The target is a DUF4828 domain-containing protein from Secundilactobacillus.

Target sequence: MKNGQSFFRDFLPKQKHTKQSKKVSPIIFVGSWQLQLSDNARIHSLVIGPDLTVNIDHRTIPAQVESLTSDSLVLLDHYGYHITIQADNDVPVQLFDEADDVYYVISPVQDQ

Starting antibody Fv, with its heavy and light chains each numbered sequentially: VH: QVQLVQSGAEVKKPGSSVKVSCKASGGSFSNHITHWVRQAPGQGLEWMGGILAKVDYTDYNQRFKGRVTITADESTSTAYMELSSLRSEDTAVYYCARLPSSGYGDISRSYWGQGTLVTVSS VL: DIVMTQTPLSLSVTPGQPASISCRSSQSLVDLGGNTKLHWYLQKPGQSPQLLIYFASNRASGVPDRFSGSGSGTDFTLKISRVEAEDVGVYYCMQSLQFPYTFGQGTKLEIK

Backbone model:
């Protein structure tokens, strides 16, 4: 017994979800991460500095921060393309490279 | 030619607050972190915090937790540092600066304001 | 917090002679992107600090080639091949790997 309006509530951006109940810091993106193409074994390094600069495989991405929320960090490169880093449960999980139309999986660096 | 120009020296009583300004010129303000660093007389350098004005991202040295507030006004390219509940050990020169980063901008350069002497005395 | 330890804290050098200053960090300053987040500053008497070396070994714009930096991991050295009178001041190492950024205690260089 579900009405049609409950489907639309599932898509509402402001569902009573983790953002309001979590003590999420925008700093959750900062650190060293591993970056892989979806279902690809090749691992790239991803470093997000405390100043929110982004480095991939020793190359600093020439971009500026466009937006920062509790679950996304968006950079605008100097060609006008976006790099979007999404977090889930206070952990970065995905990077979208608009210029190449490619999604990457983000994972923690393996413990030493 | 980035220049950072700070407000003038201040003499304050214990328990009061001070707000130091840092106006940037000659380059982008909002896309770079403005850092605050202090130096007590005869002492070394101590990072206090910083702000990335574009997205209002701030972070603080926990040594100052609850006493320091860093803000920015993009329309005037000015950052502010306010230190509350002043004590005599807060007597120092306060600098604003752009510090080296691995990212956006010319990393081979660093820019510092001229410093603001804050004297806390009874 | 990353602790930065400088030695010596003071040194007195005859003009034309070399000088060497050590900086040790409490943890590695190399991020997974391969950048060494260690920098050297000189603060001349009555002046604001000025950048000498960034990323352990790169001279900042306008810095004479008698200044050089080396080291990796946790142990770093600033060398001045021939000290000149204008080199007087206090030298600081600084790490930018993580907030809070931290400085060494400083090394005061004097001419004797």
């Amino acid at each position: 017994m579900k009405n049609g309006q409950s489907f639309f509530r599932d898509f509402l951006p402001k569902q009573k979800h983790t953002k309001q109940s979590k003590k999420v810091s925008p700093i959750i993106f900062v650190g060293s991460w591993q970056l892989q193409l979806s279902d690809n074994a090749r691992i790239h390094s991803l470093v997000i500095g405390p100043d929110l600069t982004v480095n991939i495989d020793h190359r600093t991405i020439p971009a500026q921060v466009e937006s920062l929320t509790s679950d996304s960090l968006v950079l605008l490169d100097h060609y006008g393309y976006h790099i979007t880093i999404q977090a889930d449960n206070d952990v970065p999980v995905q990077l979208f490279d608009e210029a190449d139309d490619v999604y990457y999986v983000i994972s923690p660096v393996q413990d030493q | 030619q980035v220049q950072l120009v700070q407000s003038g020296a201040e003499v304050k009583k214990p328990g009061s607050s001070v707000k130091v300004s840092c106006k940037a010129s000659g380059g982008s303000f909002s896309n770079h972190i403005t850092h605050w660093v202090r130096q007590a007389p005869g002492q070394g350098l101590e990072w206090m915090g910083g702000i990335l004005a574009k997205v209002d991202y701030t972070d603080y040295n926990q040594r100052f937790k609850g006493r320091v507030t860093i803000t920015a006004d993009e329309s005037t390219s000015t950052a502010y540092m306010e230190l509350s509940s002043l004590r005599s050990e807060d007597t120092a020169v306060y600098y604003c600066a752009r510090l080296p980063s691995s990212g956006y901008g010319d990393i081979s350069r660093s820019y510092w304001g001229q410093g603001t002497l804050v004297t806390v005395s009874s | 917090d990353i602790v930065m330890t400088q030695t010596p804290l003071s040194l007195s050098v005859t003009p034309g002679q070399p000088a060497s200053i050590s900086c040790r960090s409490s943890q590695s300053l190399v991020d997974l992107g391969g950048n060494t987040k260690l920098h050297w500053y000189l603060q001349k008497p009555g002046q604001s600090p000025q950048l000498l070396i960034y990323f352990a070994s790169n001279r900042a714009s306008g810095v004479p080639d008698r200044f050089s930096g080396s080291g990796s991991g946790t142990d770093f050295t600033l060398k001045i091949s021939r000290v000149e009178a204008e080199d007087v001041g206090v030298y600081y190492c600084m790490q930018s790997l993580q907030f809070p950024y931290t400085f060494g205690q400083g090394t005061k260089l004097e001419i004797k």

Every structure and binding outcome here comes from computation, and none has been measured.

Heavy K54, in CDR-H2, only grazes target Q64, V65 and E66. Is the heavy K54V candidate a weaker or stronger partner for the target?

Prediction: Weaker, it appears. The candidate has no reliable pose, so contacts cannot explain the loss. The starting design remains the template, the best design so far, on which the next replacement is made.

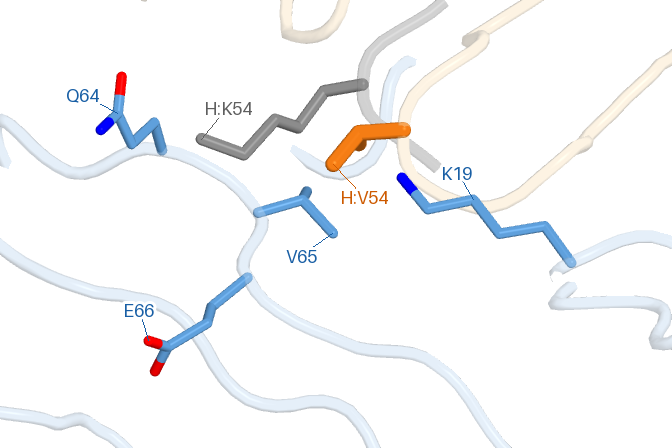
Heavy K54V near target Q64, V65 and E66, with the old side chain gray, the new one orange and target residues blue. Each close-up shows one of several predicted models, with close polar atoms joined by dashes; some don't hold up in repeat predictions, and the text doesn't count them.

Heavy S102, in CDR-H3, hydrogen-bonds to target T53 and, through its backbone, to target T60. Does heavy S102G strengthen the binder's hold?

Prediction: No, binding stays roughly where it was. Glycine gives up both bonds and merely brushes target D51 and T53, which suggests that those bonds add little here. The template keeps serine.

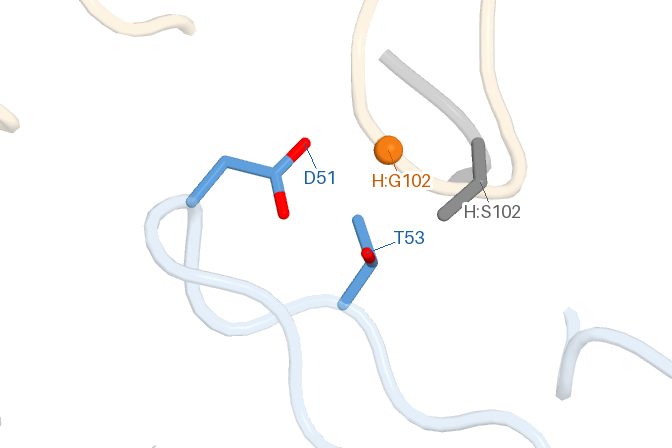
Heavy S102G beside target D51 and T53, with the old binder laid onto the new pose.

Would heavy S102T, which adds a methyl group to that same partner of target T53 and T60, disrupt binding?

Prediction: No, binding looks undisturbed. Threonine retains a hydroxyl and the bond to target T53, and rests against target T60. Heavy Y104 gains a backbone-to-backbone hydrogen bond with target A63, but no net benefit is predicted, and the template stands.

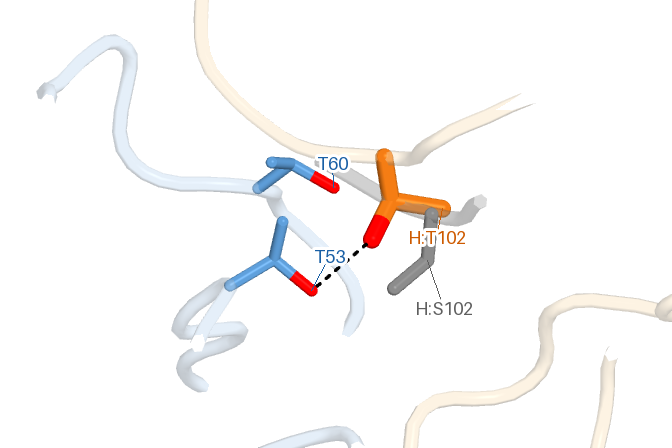
Heavy S102T with target T53 and T60.

Heavy I33, in CDR-H1, lies against target D51. What does heavy I33P do to binding?

Prediction: It weakens binding greatly, and no dependable pose emerges. Proline restricts the backbone and lacks an amide hydrogen, so it may distort the loop as well as remove isoleucine's contact. Isoleucine stays.

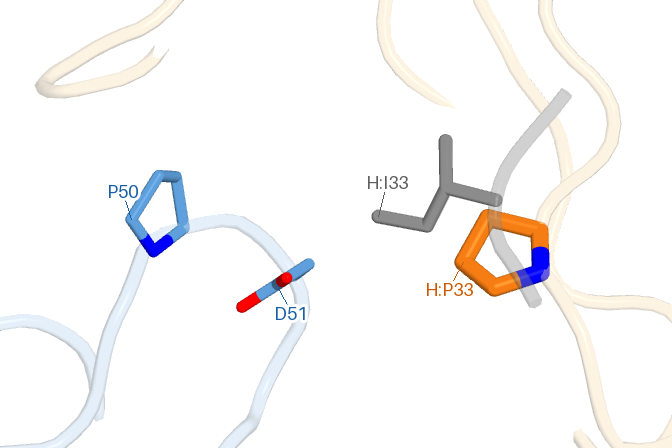
Heavy I33P with target P50 and D51.

Light F99, in CDR-L3, sits against target P50. Is binding better after light F99I, or not?

Prediction: It is far worse, and the candidate cannot be placed with confidence. Aromatic faces pair well with proline rings, and branched isoleucine, though also hydrophobic, probably cannot reproduce that fit. The template keeps phenylalanine.

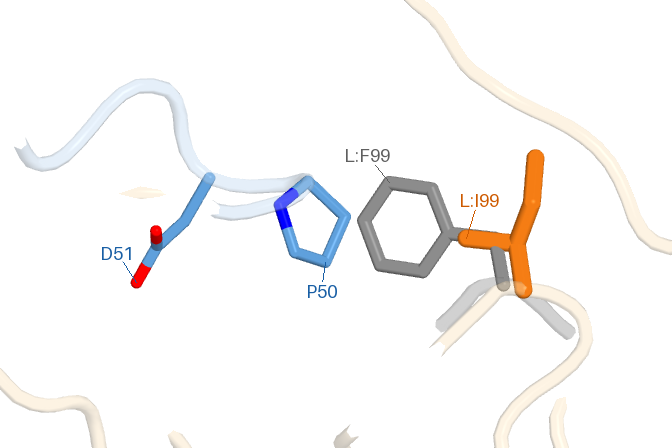
Light F99I laid onto the earlier design's pose, with target P50 and D51.

Light G33, in CDR-L1, makes a backbone hydrogen bond to target H58. Is light G33L an upgrade?

Prediction: No, a large downgrade, with no trustworthy pose. Where the backbone comes this close to the target, there may be too little room for leucine. The candidate is dropped.

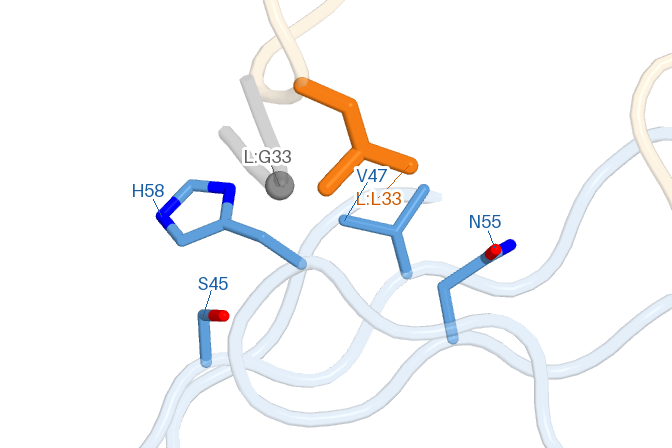
Light G33L among target S45, V47, N55 and H58.

Heavy S101, in CDR-H3, hydrogen-bonds to target D51. Does heavy S101N make a weaker or stronger partner?

Prediction: Apparently neither. Asparagine only skims target D51 and T53, while heavy G103 gains a backbone-to-backbone hydrogen bond with target A63. One bond may offset the other, and the template is unchanged.

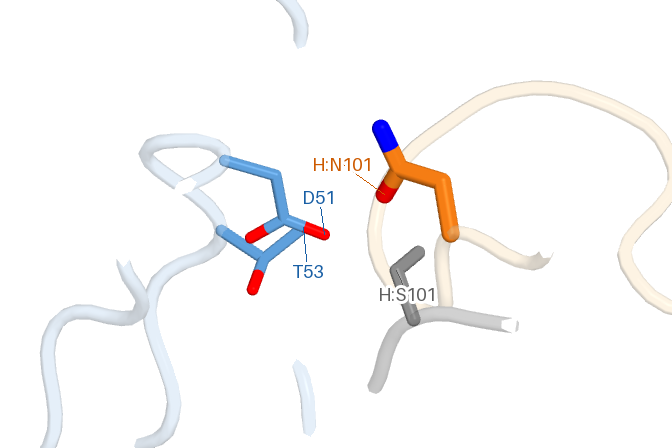
Heavy S101N with target D51 and T53.

Heavy G103, also in CDR-H3, makes only glancing contact with target T53 and T60. Does heavy G103L strengthen how the binder holds onto the target?

Prediction: Yes, it strengthens binding. Leucine settles against target T53, and the pose shifts. Covering threonine's methyl group with a nonpolar side chain plausibly helps, though the shift may contribute too. This candidate becomes the template.

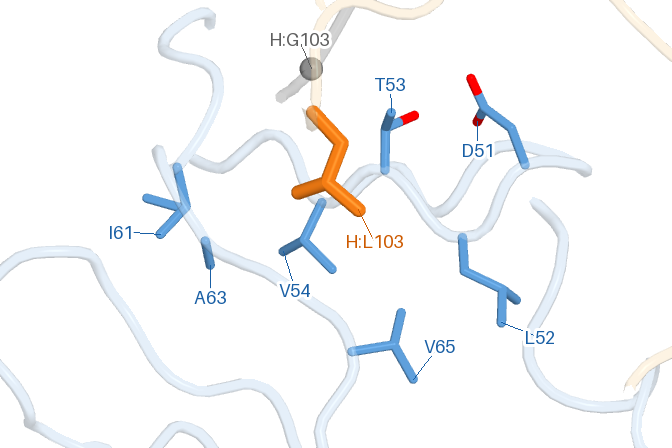
Heavy G103L with target T53 and surrounding residues, including I61, A63 and V65.

In the new template, light G33 still bonds to target H58 through its backbone. Would light G33D disrupt binding?

Prediction: Yes, binding is disrupted. Aspartate leans on target N55 but loses the bond to H58, and light L32 moves from target S32 to V47. Accommodating a charged side chain seems to displace the loop, so glycine stays.

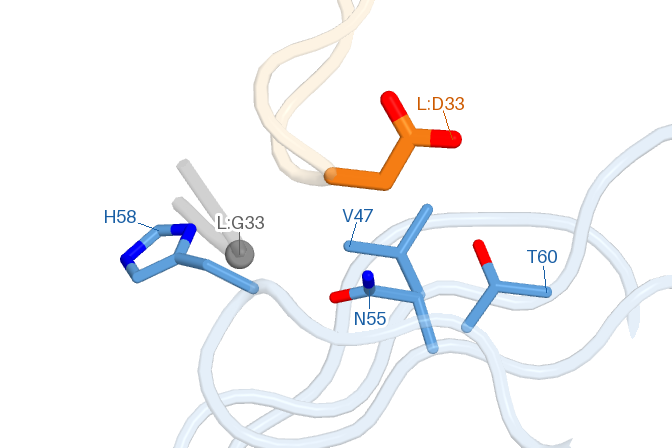
Light G33D with target V47, N55, H58 and T60.

With leucine next door, heavy S102 now only brushes target T53 and T60. What does heavy S102G do to binding in this setting?

Prediction: It strengthens binding. The glycine backbone hydrogen-bonds to target T53, while heavy Y104 gains a backbone-to-backbone bond with target A63 and packing against target H78. Glycine's flexibility may let the loop settle around heavy L103, which would explain why the same replacement is neutral without that leucine. The template now carries both.

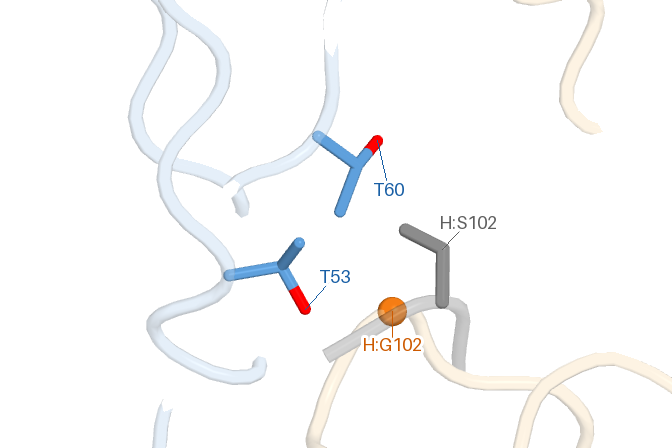
Heavy S102G with target T53 and T60.

Light G33 keeps its backbone bond to target H58 in this template too. Is binding better after light G33Y, or not?

Prediction: It is much worse, and no convincing pose is found. As with leucine at this position, bulk is the likely problem. The replacement is discarded.

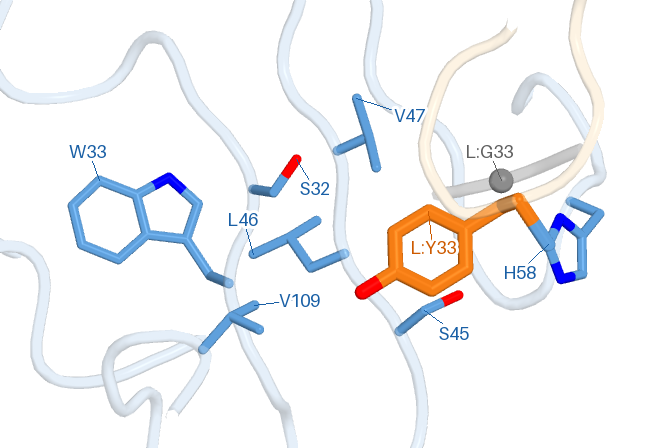
Light G33Y amid target residues including S32, S45, V47 and H58.

Is light G33A, which adds just a methyl group to the glycine bonded to target H58, an upgrade?

Prediction: No, more of a sidegrade. Alanine preserves the backbone bond and nestles against target V47 and N55. The site seems to have room for a methyl group without rewarding it, and the template keeps glycine.

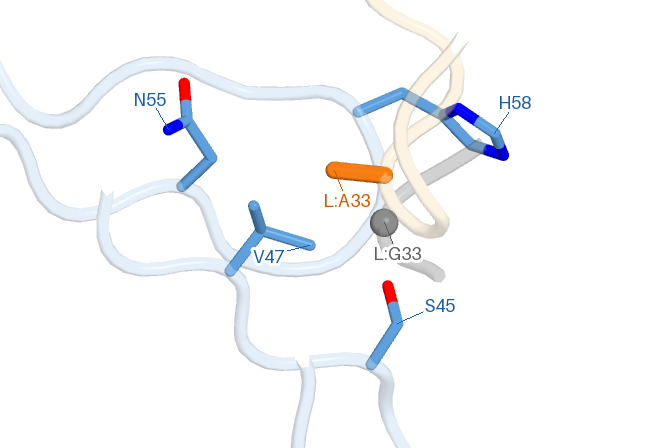
Light G33A with target S45, V47, N55 and H58.

Light K37, in CDR-L1, has no consistent contact with the target. Is the light K37F candidate a weaker or stronger partner?

Prediction: Stronger, it appears. Phenylalanine makes no lasting contact either, so the contacts do not explain the gain. It might support the neighbouring loops or remove an unhelpful charge, but that is conjecture. The replacement joins the template.

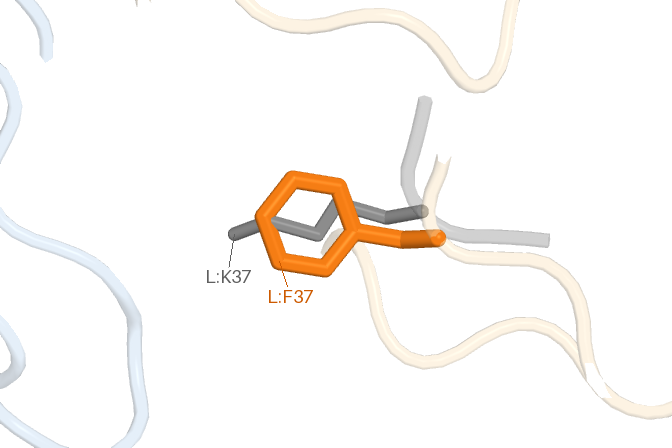
Light K37F, with no target residue close enough to be drawn.

Light L32, in the same loop, rests on target S32. Does light L32I strengthen the binder's grip?

Prediction: No, binding gets weaker. Isoleucine touches target S32, S45 and V47 and makes a backbone hydrogen bond to target H58, but heavy Y104 loses its packing against target A63. The local gains may come at the cost of fit elsewhere, and leucine stays.

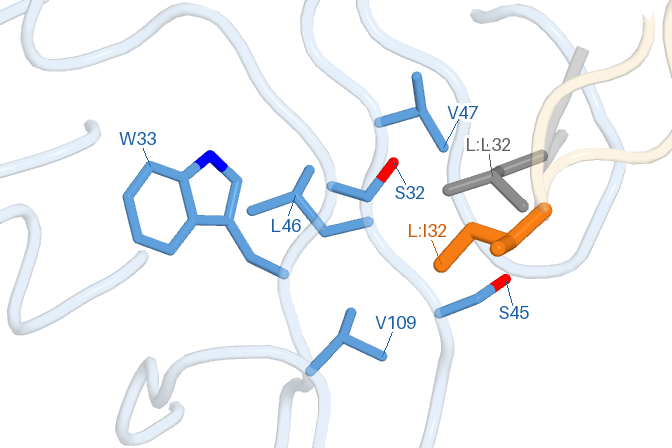
Light L32I with target residues including S32, S45 and V47.

In the current template, the backbone of heavy G102 hydrogen-bonds to target D51. Would heavy G102L disrupt binding?

Prediction: Yes, binding suffers. Leucine lies against target T53 and T60, but the bond to D51 disappears, as does the backbone bond between heavy Y104 and target A63. A large side chain here probably pushes CDR-H3 out of its favoured shape. The template keeps glycine.

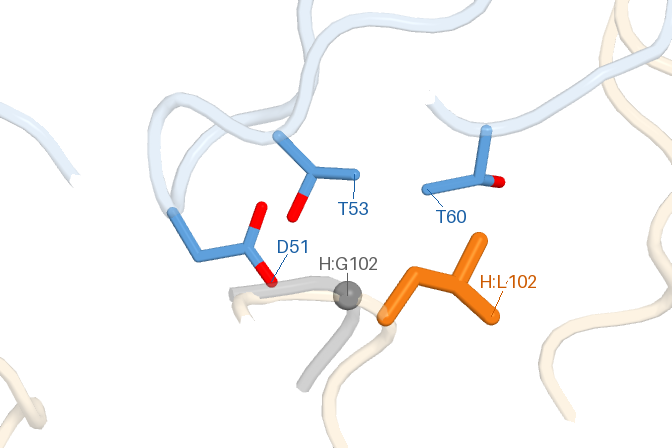
Heavy G102L with target D51, T53 and T60.

Back in CDR-H1, heavy I33 still presses against target D51. What does heavy I33N do to binding?

Prediction: It weakens binding sharply, leaving no reliable pose. Asparagine could in principle hydrogen-bond to aspartate, yet it fares badly, as proline does. Isoleucine's branched, nonpolar shape may be what this position needs, and it is retained.

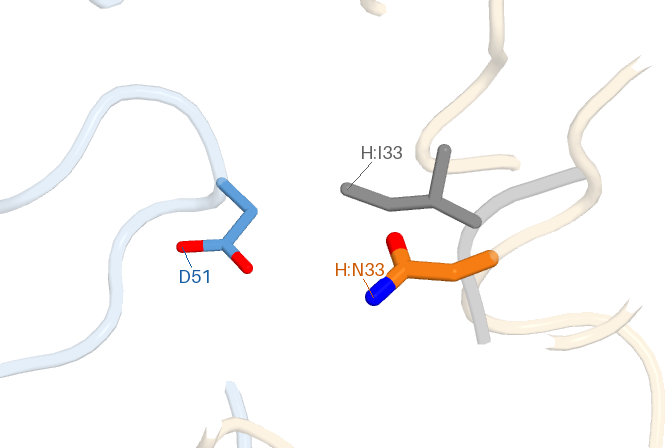
Heavy I33N with target D51.

The best design overall carries heavy S102G, heavy G103L and light K37F. It is predicted to bind far better than the starting design, with moderate confidence in the modelled interface.

Final sequence: VH: QVQLVQSGAEVKKPGSSVKVSCKASGGSFSNHITHWVRQAPGQGLEWMGGILAKVDYTDYNQRFKGRVTITADESTSTAYMELSSLRSEDTAVYYCARLPSGLYGDISRSYWGQGTLVTVSS VL: DIVMTQTPLSLSVTPGQPASISCRSSQSLVDLGGNTFLHWYLQKPGQSPQLLIYFASNRASGVPDRFSGSGSGTDFTLKISRVEAEDVGVYYCMQSLQFPYTFGQGTKLEIK

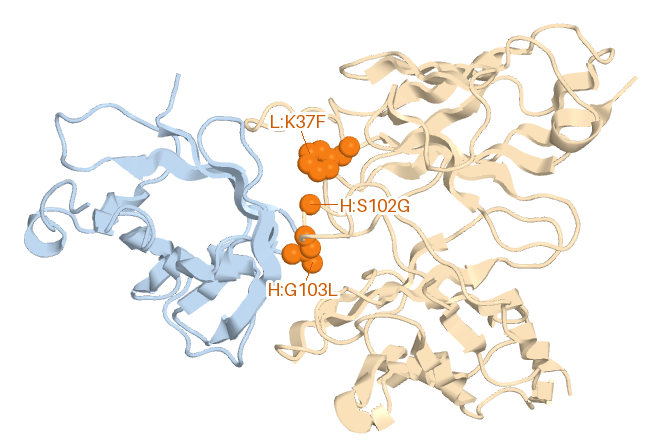
The whole final complex, with the target pale blue, the binder pale orange and the side chains that differ from the start as orange spheres.

So what does this target want from a binder? In CDR-H3, the predictions favour glycine at heavy 102 together with nonpolar leucine at heavy 103, which covers target T53. Heavy S101 and the G102 backbone hydrogen-bond to target D51. Aromatic heavy Y104 lies against target P62, A63 and H78 and hydrogen-bonds to the last two.

Around that loop, the predictions favour keeping branched, nonpolar heavy I33 against target D51, aromatic light F99 against target P50, and light L32 on target S32. Light 33 does best with glycine or alanine, whose backbone can reach target H58. Lysine is preferred to valine at heavy 54, and phenylalanine to lysine at light 37, for reasons the contacts leave open.

The rest of the modelled interface is untested by replacement. Heavy L52, V55 and Y57 cover a hydrophobic patch formed by target P26, L52, V65 and L68. Heavy N31 and light N35 hydrogen-bond to target Q64 and T60 respectively, and light D31 touches target V47.

The predictions argue against bulk or negative charge at light 33, leucine at heavy 102, proline or asparagine at heavy 33, and isoleucine at light 32 or 99. They also favour judging each replacement across the whole interface, since new local contacts can accompany a loss elsewhere, and a neutral replacement can become useful once its neighbour changes.